Scientist: The only aromatic residue in this site is a tyrosine, on a loop of the target, a bacterial anti-sigma factor antagonist. The binder is a nanobody, numbered sequentially along its chain.

Target: MSQGRRRRINVENVGDVAVVTFIDKRILDEQNIQVIGEQLFALVKEEGRKKILLNFDAVEYLSSAALGKLITMNKNVKEVKGQLKLCSIRPEIYEVFEITKLNKVFQIYDDQEQALNDFK

Starting nanobody: QVQLVESGGGLVQAGGSLRLSCAASGYTSSIDVMGWYRQAPGKERELVAGIFIRIPRTYYADSVKGRFTISRDNAKNTVYLQMNSLKPEDTAVYYCAAMELRERRQQYWGQGTQVTVSS

Predicted complex (target, then binder):
């Protein structure tokens, strides 16, 4: 990890699944988005994690830049034959996924239990 | 305030093509997504296509995939919809839309342009 960067995600292991929660309620600042993206990617590249669940329960806002990073993360996980799942997205944020057809790109679940049950 | 002006609608025979344009003006720097919706008489307005302004992503309704292409010209704040292989069921008023993805999502609409596809 680069020195001086604050951790922007929490990771908890549930079996072989890395369950990620976000420290920030609002994911909009370009610097924070970059750090979050680096920390998420490190789970795959440095720790070799292939089963990743992003839990958005604490997240109240996602910018279009943050959506772009999620799309890139999804591609990166697929390239190593991993699984990326999202859960607990607030209704007003989920509406953006539906309008922009991102609900067809990601595997999205109402809550963490449903997502965890669907990892293979 | 954002204003959207559509152009390029008209009458075309089935199998033909049209190109719609939407020029955005006003406070456009906050727009995250632009796109096209359509509404046929007696039906609800439905998505046709959308394009993100700051990431390289487009999306389409299933009914138009492979026939319609959305694109944009950043220099002119203009979005285009190339409609090929038109069918009578594509007949509708086509509306340009712009969306801001702030804490409170906002959507802006043009006045619409008629597209009529004759069999």
């Amino acid at each position: 990890m680069s020195q001086g960067r604050r951790r922007r995600i929490n990771v908890e292991n549930v079996g072989d699944v890395a369950v990620v929660t976000f420290i920030d309620k609002r994911i909009l600042d370009e610097q924070n988005i970059q750090v979050i993206g680096e920390q998420l990617f490190a789970l795959v590249k440095e720790e070799g994690r292939k089963k990743i669940l992003l839990n958005f329960d604490a997240v109240e806002y996602l910018s279009s830049a943050a959506l772009g990073k999620l799309i890139t993360m999804n591609k990166n996980v697929k390239e190593v034959k991993g699984q990326l799942k999202l859960c607990s997205i607030r209704p007003e944020i989920y509406e953006v996924f539906e309008i922009t057809k991102l609900n067809k790109v990601f595997q999205i679940y109402d809550d963490q239990e449903q997502a965890l049950n669907d990892f293979k | 305030q954002v204003q959207l002006v559509e152009s390029g609608g008209g009458l075309v025979q089935a199998g033909g093509s049209l190109r719609l344009s939407c020029a955005a003006s006003g406070y456009t720097s906050s727009i995250d997504v632009m796109g096209w919706y359509r509404q046929a008489p007696g039906k609800e307005r439905e998505l046709v296509a959308g394009i993100f302004i700051r990431i390289p992503r487009t999306y389409y309704a299933d009914s138009v995939k492979g026939r319609f292409t959305i694109s944009r010209d950043n220099a002119k704040n203009t979005v285009y919809l190339q409609m090929n292989s038109l069918k009578p069921e594509d007949t509708a008023v086509y509306y340009c839309a712009a969306m801001e993805l702030r804490e409170r999502r906002q959507q802006y609409w043009g006045q619409g342009t008629q597209v009529t596809v004759s069999s």

What surrounds that tyrosine?

Colleague: Besides Tyr61, the target's loops offer Arg26 and Lys101, and its helices present a largely nonpolar surface including Val96, Ile99, Thr100 and Leu102. All structures and outcomes here are computed by a predictive model, with nothing measured at the bench. Each trial is compared with the parent, the best design so far.

Scientist: The first replacement is leucine 101 to histidine, in CDR3. The leucine rests against the target's Val96, and its backbone hydrogen-bonds to Tyr61. What happens?

Colleague: Predicted binding is greatly reduced. The model cannot place this variant reliably, but a polar ring probably suits the spot beside Val96 poorly.

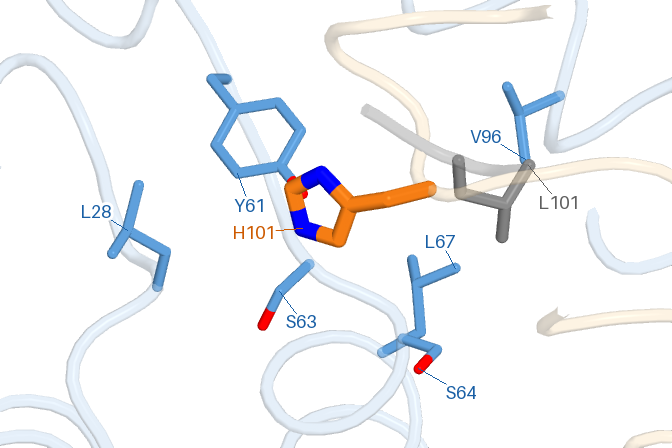
Leucine 101 to histidine, overlaid on the parent's pose near target Tyr61 and Val96, with the old side chain gray, the new orange and target residues blue. Here and below, any dashes link polar atoms that lie close in one sampled model; a bond that most other predictions lack is treated as absent in the text.

Scientist: And glutamate 103 to phenylalanine? This CDR3 glutamate lies against the target's Tyr61 and forms a salt bridge with Arg26.

Colleague: That brings a large predicted loss. Phe103 makes a backbone hydrogen bond to Tyr61, and the binder's Arg102 gains contact with that tyrosine, but neither seems to repay the lost salt bridge.

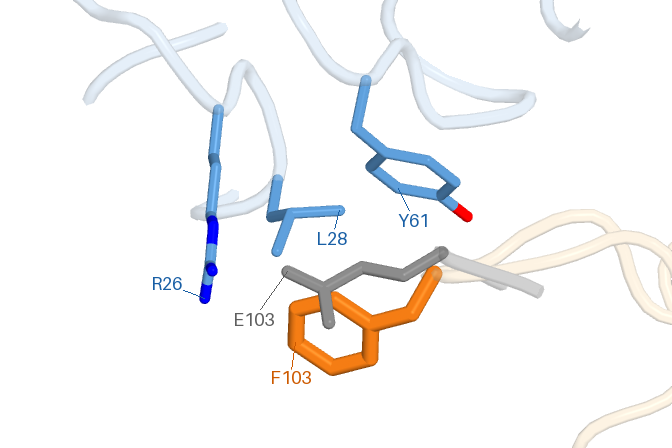
Glutamate 103 to phenylalanine, with target Arg26, Leu28 and Tyr61.

Scientist: In CDR2, phenylalanine 52 to tyrosine changes a ring that touches the target's Thr100. How does it fare?

Colleague: It is far less likely to bind, by the model, and its position on the target is uncertain. The added hydroxyl may be hard to accommodate there.

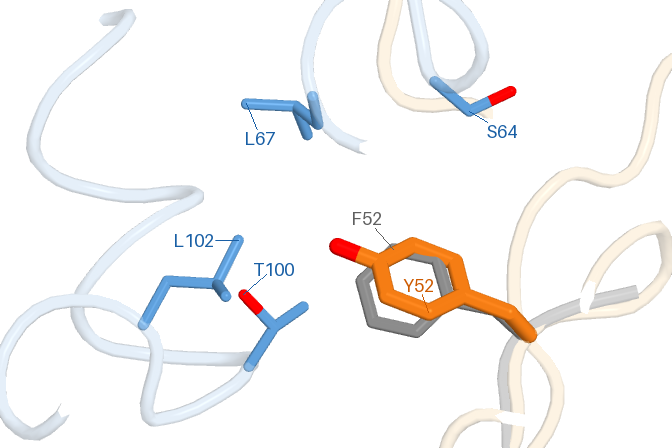
Phenylalanine 52 to tyrosine, overlaid on the parent's pose near target Leu67 and Thr100.

Scientist: What about leucine 101 to isoleucine, again at the residue meeting the target's Val96 and Tyr61?

Colleague: Predicted binding is improved, and this becomes the parent. Ile101 keeps the Val96 contact and reaches the target's Ser64, although the backbone bond to Tyr61 disappears. Branching nearer the backbone may fit better while staying nonpolar.

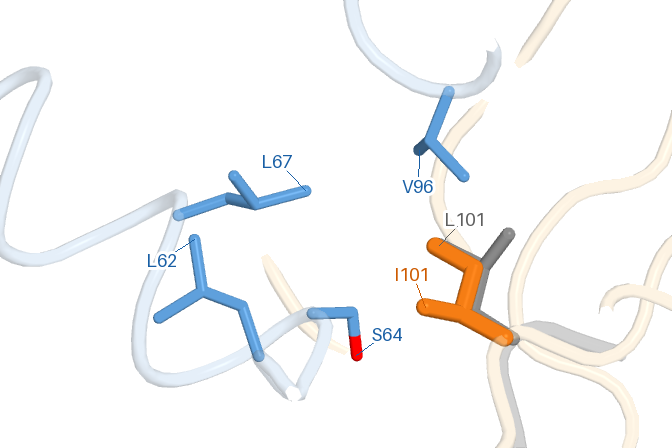
Leucine 101 to isoleucine, with target Ser64 and Val96.

Scientist: Next is tyrosine 59 to glutamine, in CDR2. The tyrosine lies across the target's Thr100 and Lys101.

Colleague: The variant is expected to be a much weaker binder. No dependable pose emerges, but a flexible amide presumably cannot replace the broad face of the ring.

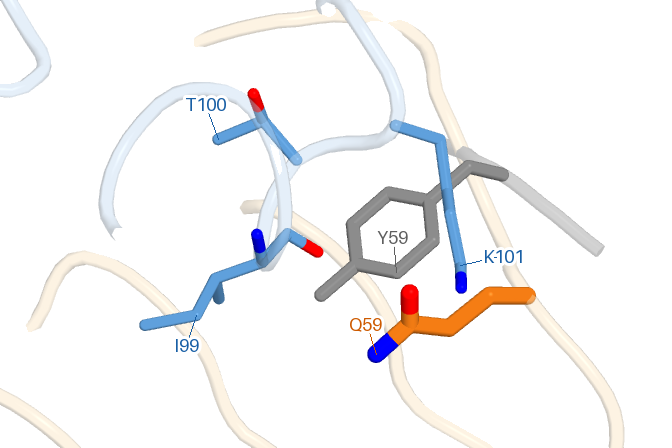
Tyrosine 59 to glutamine, with target Ile99, Thr100 and Lys101.

Scientist: How about methionine 99 to isoleucine, in CDR3, where the methionine leans on the target's Ile99?

Colleague: It is inferior by the score. The new side chain only grazes that target residue, which suggests that methionine's longer reach matters.

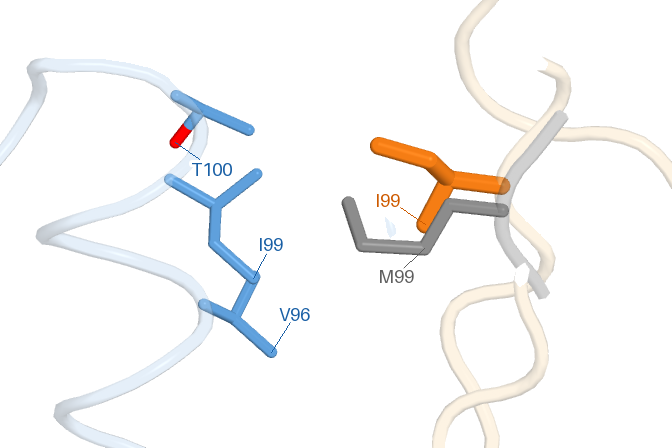
Methionine 99 to isoleucine, with target Val96, Ile99 and Thr100.

Scientist: Then arginine 102 to phenylalanine, also in CDR3. The arginine just brushes the target's Tyr61.

Colleague: The predicted loss is large, and the model finds no convincing arrangement of the complex. So faint a contact does not explain this; perhaps a hydrophobic ring alters how the loop sits.

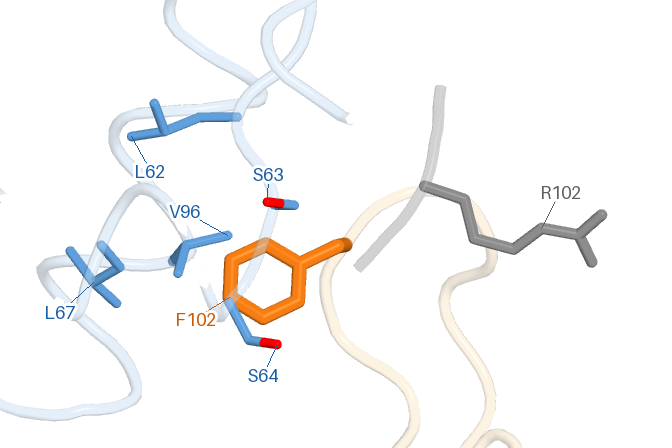
Arginine 102 to phenylalanine, with target Leu62, Ser64 and Val96.

Scientist: What does glutamate 103 to arginine do? The parent's glutamate still pairs with the target's Arg26 and touches Tyr61.

Colleague: It leaves the nanobody far less likely to bind, by the model, with no trustworthy pose. A positive charge would face the positive Arg26. Together with the phenylalanine result, this suggests that the salt bridge matters.

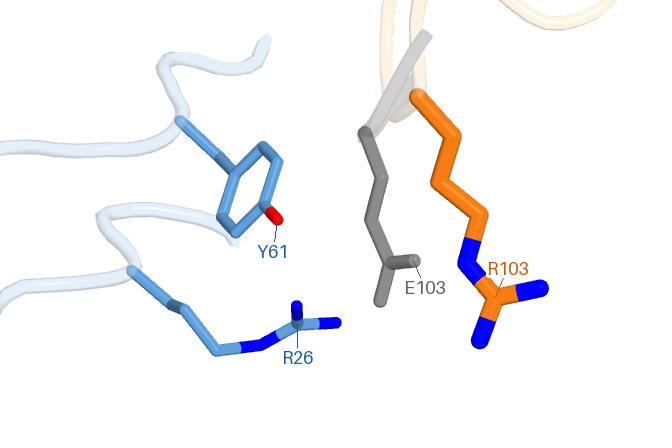
Glutamate 103 to arginine, overlaid on the parent's pose near target Arg26 and Tyr61.

Scientist: And methionine 99 to arginine, at the contact with the target's Ile99?

Colleague: Predicted binding is sharply reduced, and the placement is unreliable. Arginine has length, but it probably brings a charge onto a nonpolar patch. The position seems to need both reach and hydrophobic character.

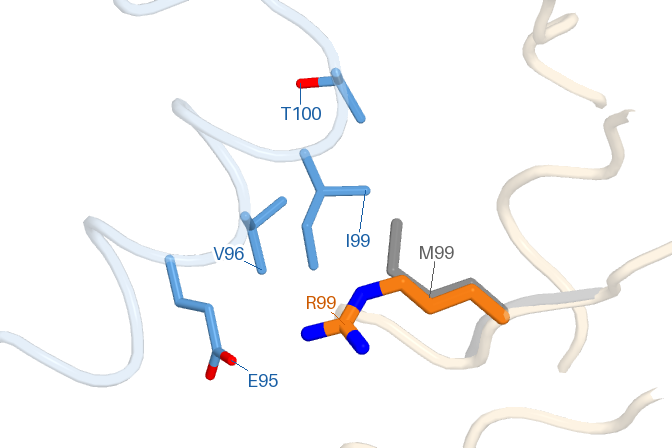
Methionine 99 to arginine, overlaid on the parent's pose near target Glu95 and Ile99.

Scientist: Back in CDR2 comes arginine 57 to tyrosine. The arginine touches the target's Leu102 and hydrogen-bonds to the backbone of Thr100.

Colleague: This is expected to be a stronger binder, so it is the new parent, carrying Ile101 too. Tyr57 keeps the backbone bond and settles among the target's Ile71, Thr100, Leu102 and Val105, while the binder's Phe52 gains contact with target Leu67. The ring likely covers this hydrophobic cluster better than arginine does.

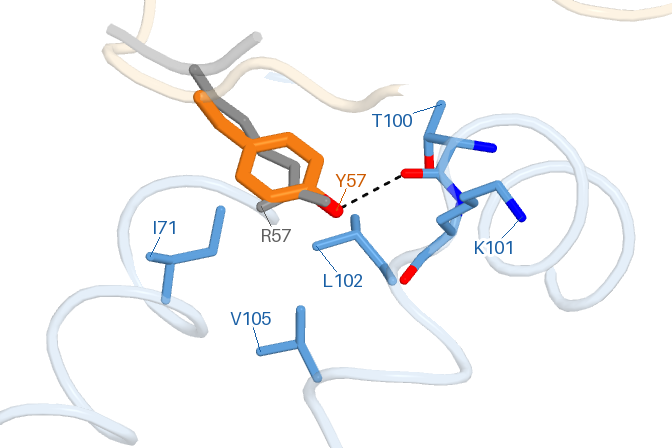
Arginine 57 to tyrosine, with target Ile71, Thr100, Leu102 and Val105.

Scientist: What follows from tyrosine 57 to phenylalanine, given the tyrosine's contacts with that cluster and its bond to Thr100?

Colleague: A predicted loss. Phe57 still meets the target's Ile71, Leu102 and Val105, but loses both the contact and the hydrogen bond with Thr100. Only the hydroxyl differs, so it appears to contribute beyond the ring itself.

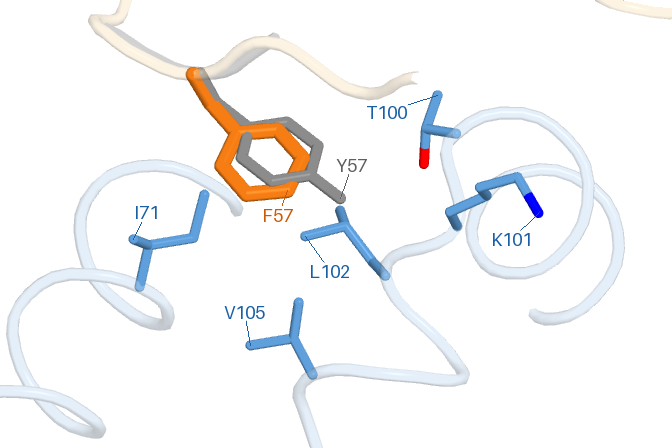
Tyrosine 57 to phenylalanine, with target Ile71, Thr100, Leu102 and Val105.

Scientist: Nearby is isoleucine 55 to phenylalanine. The isoleucine sits over the target's Gly68.

Colleague: By the score, the variant is inferior. Phe55 lands on the target's Ser64 and Ala65, and the nanobody shifts. Its Tyr37 now reaches target Thr100 and Lys101, but its Asp32 loses a hydrogen bond to Ser64, and its Phe52 trades Thr100 for Ile71. The ring may be too bulky for the space above the glycine.

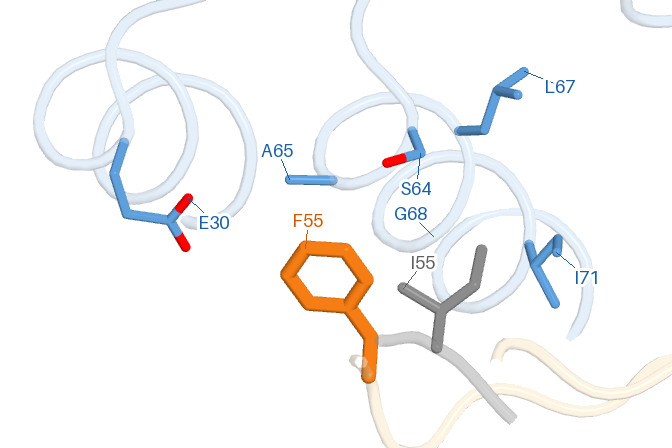
Isoleucine 55 to phenylalanine, with target Ser64, Ala65 and Gly68.

Scientist: How does tyrosine 59 to isoleucine compare? The tyrosine still covers the target's Thr100 and Lys101.

Colleague: It is much less likely to bind, by the model. Ile59 touches the same residues, though the binder's Tyr57 no longer rests against Thr100. The contacts hardly explain so large a drop, but tyrosine's flat shape may support its neighbour.

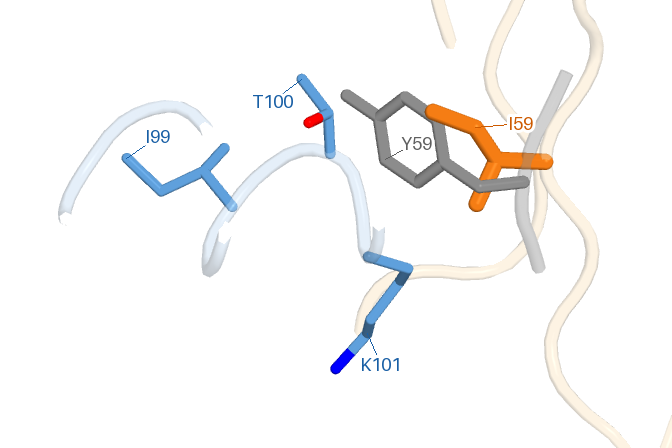
Tyrosine 59 to isoleucine, with target Ile99, Thr100 and Lys101.

Scientist: And tyrosine 59 to tryptophan, a larger ring over the same Thr100 and Lys101?

Colleague: Predicted binding is strongly reduced. The nanobody moves, with Trp59 taking over the target's Ile71, Leu102 and Val105 and the backbone bond to Thr100, while the binder's Tyr57 meets Gly68. Its Asp32 loses Ser64 and its Phe52 loses Thr100. Given glutamine and isoleucine as well, tyrosine's particular size and shape seem to matter.

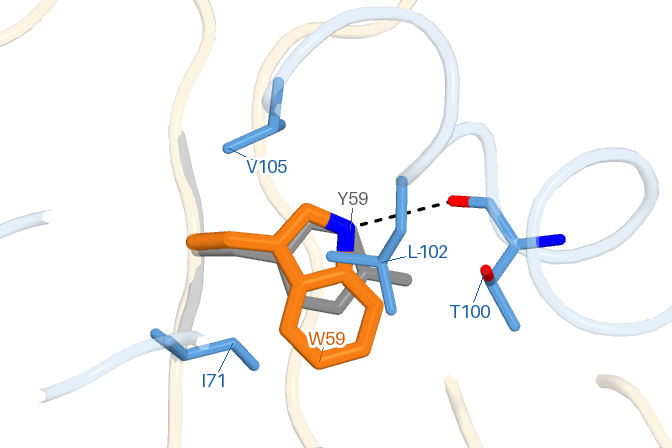
Tyrosine 59 to tryptophan, with the parent overlaid on the new pose near target Ile71, Thr100, Leu102 and Val105.

Scientist: Phenylalanine 52 to tyrosine returns in the current parent, where the ring touches the target's Ser64, Leu67 and Thr100. What happens here?

Colleague: It is expected to be a weaker binder, though by less than before. Tyr52 keeps those contacts and adds a hydrogen bond to Thr100, so the contacts alone do not explain the loss. In both backgrounds, burying the hydroxyl may cost more than it returns.

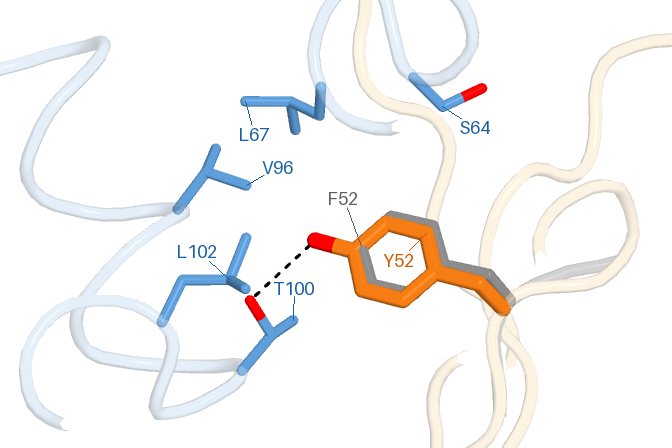
Phenylalanine 52 to tyrosine, with target Ser64, Leu67 and Thr100.

Scientist: What about arginine 102 to lysine, where the arginine lightly touches the target's Tyr61?

Colleague: Predicted binding is essentially unchanged, and the parent stays. Lysine makes the same glancing contact. Set against phenylalanine, this suggests that a flexible, positively charged side chain suits the position.

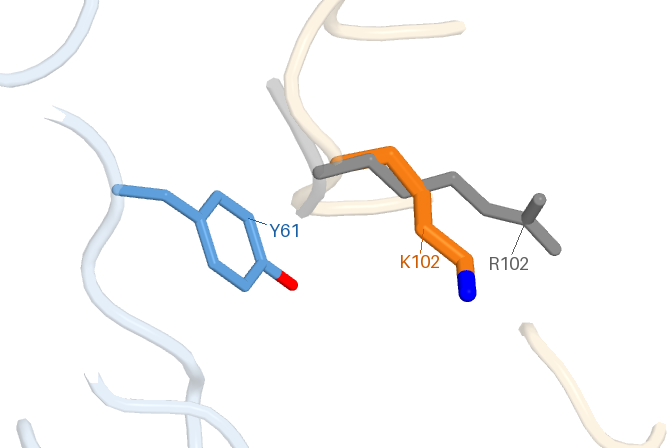
Arginine 102 to lysine, with target Tyr61.

Scientist: Which design comes out best overall?

Colleague: The one carrying leucine 101 to isoleucine and arginine 57 to tyrosine. It is far more likely to bind than the starting nanobody, by the model, and its interface is confidently predicted.

Final nanobody: QVQLVESGGGLVQAGGSLRLSCAASGYTSSIDVMGWYRQAPGKERELVAGIFIRIPYTYYADSVKGRFTISRDNAKNTVYLQMNSLKPEDTAVYYCAAMEIRERRQQYWGQGTQVTVSS

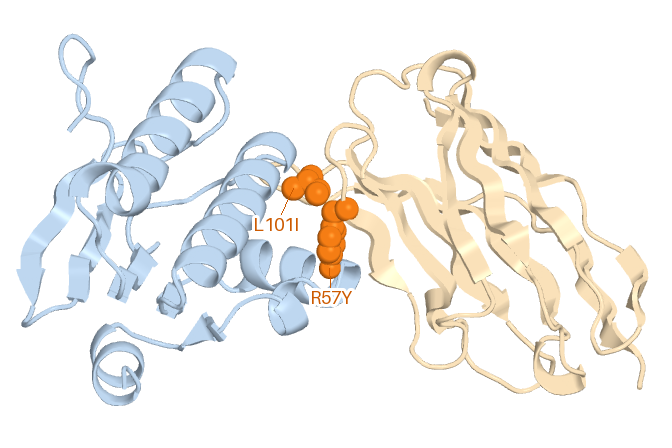
The final complex, with the target pale blue, the binder pale orange and the side chains that differ from the start as orange spheres.

Scientist: So what does this target want from a binder?

Colleague: The predictions favor a close-fitting nonpolar centre with matched charges beside it. In CDR2, they favor Tyr57, whose ring covers the target's Ile71, Leu102 and Val105 and whose hydroxyl can bond to the backbone of Thr100. Around it belong Phe52 against target Leu67 and Thr100, Ile55 over Gly68, and Tyr59 across Thr100 and Lys101.

In CDR3, they favor a long, nonpolar Met99 against target Ile99, a branched Ile101 against Val96, arginine or lysine at 102, and an acidic Glu103 facing Arg26. The binder's Asp32, Leu47 and Arg105 meet target Ser64, Lys101 and Glu95 respectively, though no trial tests them.

They disfavor a hydroxyl at binder position 52, a bulky ring at 55, any of the tested substitutes at 59, a shorter or charged side chain at 99, histidine at 101, phenylalanine at 102, and losing or reversing the charge at 103.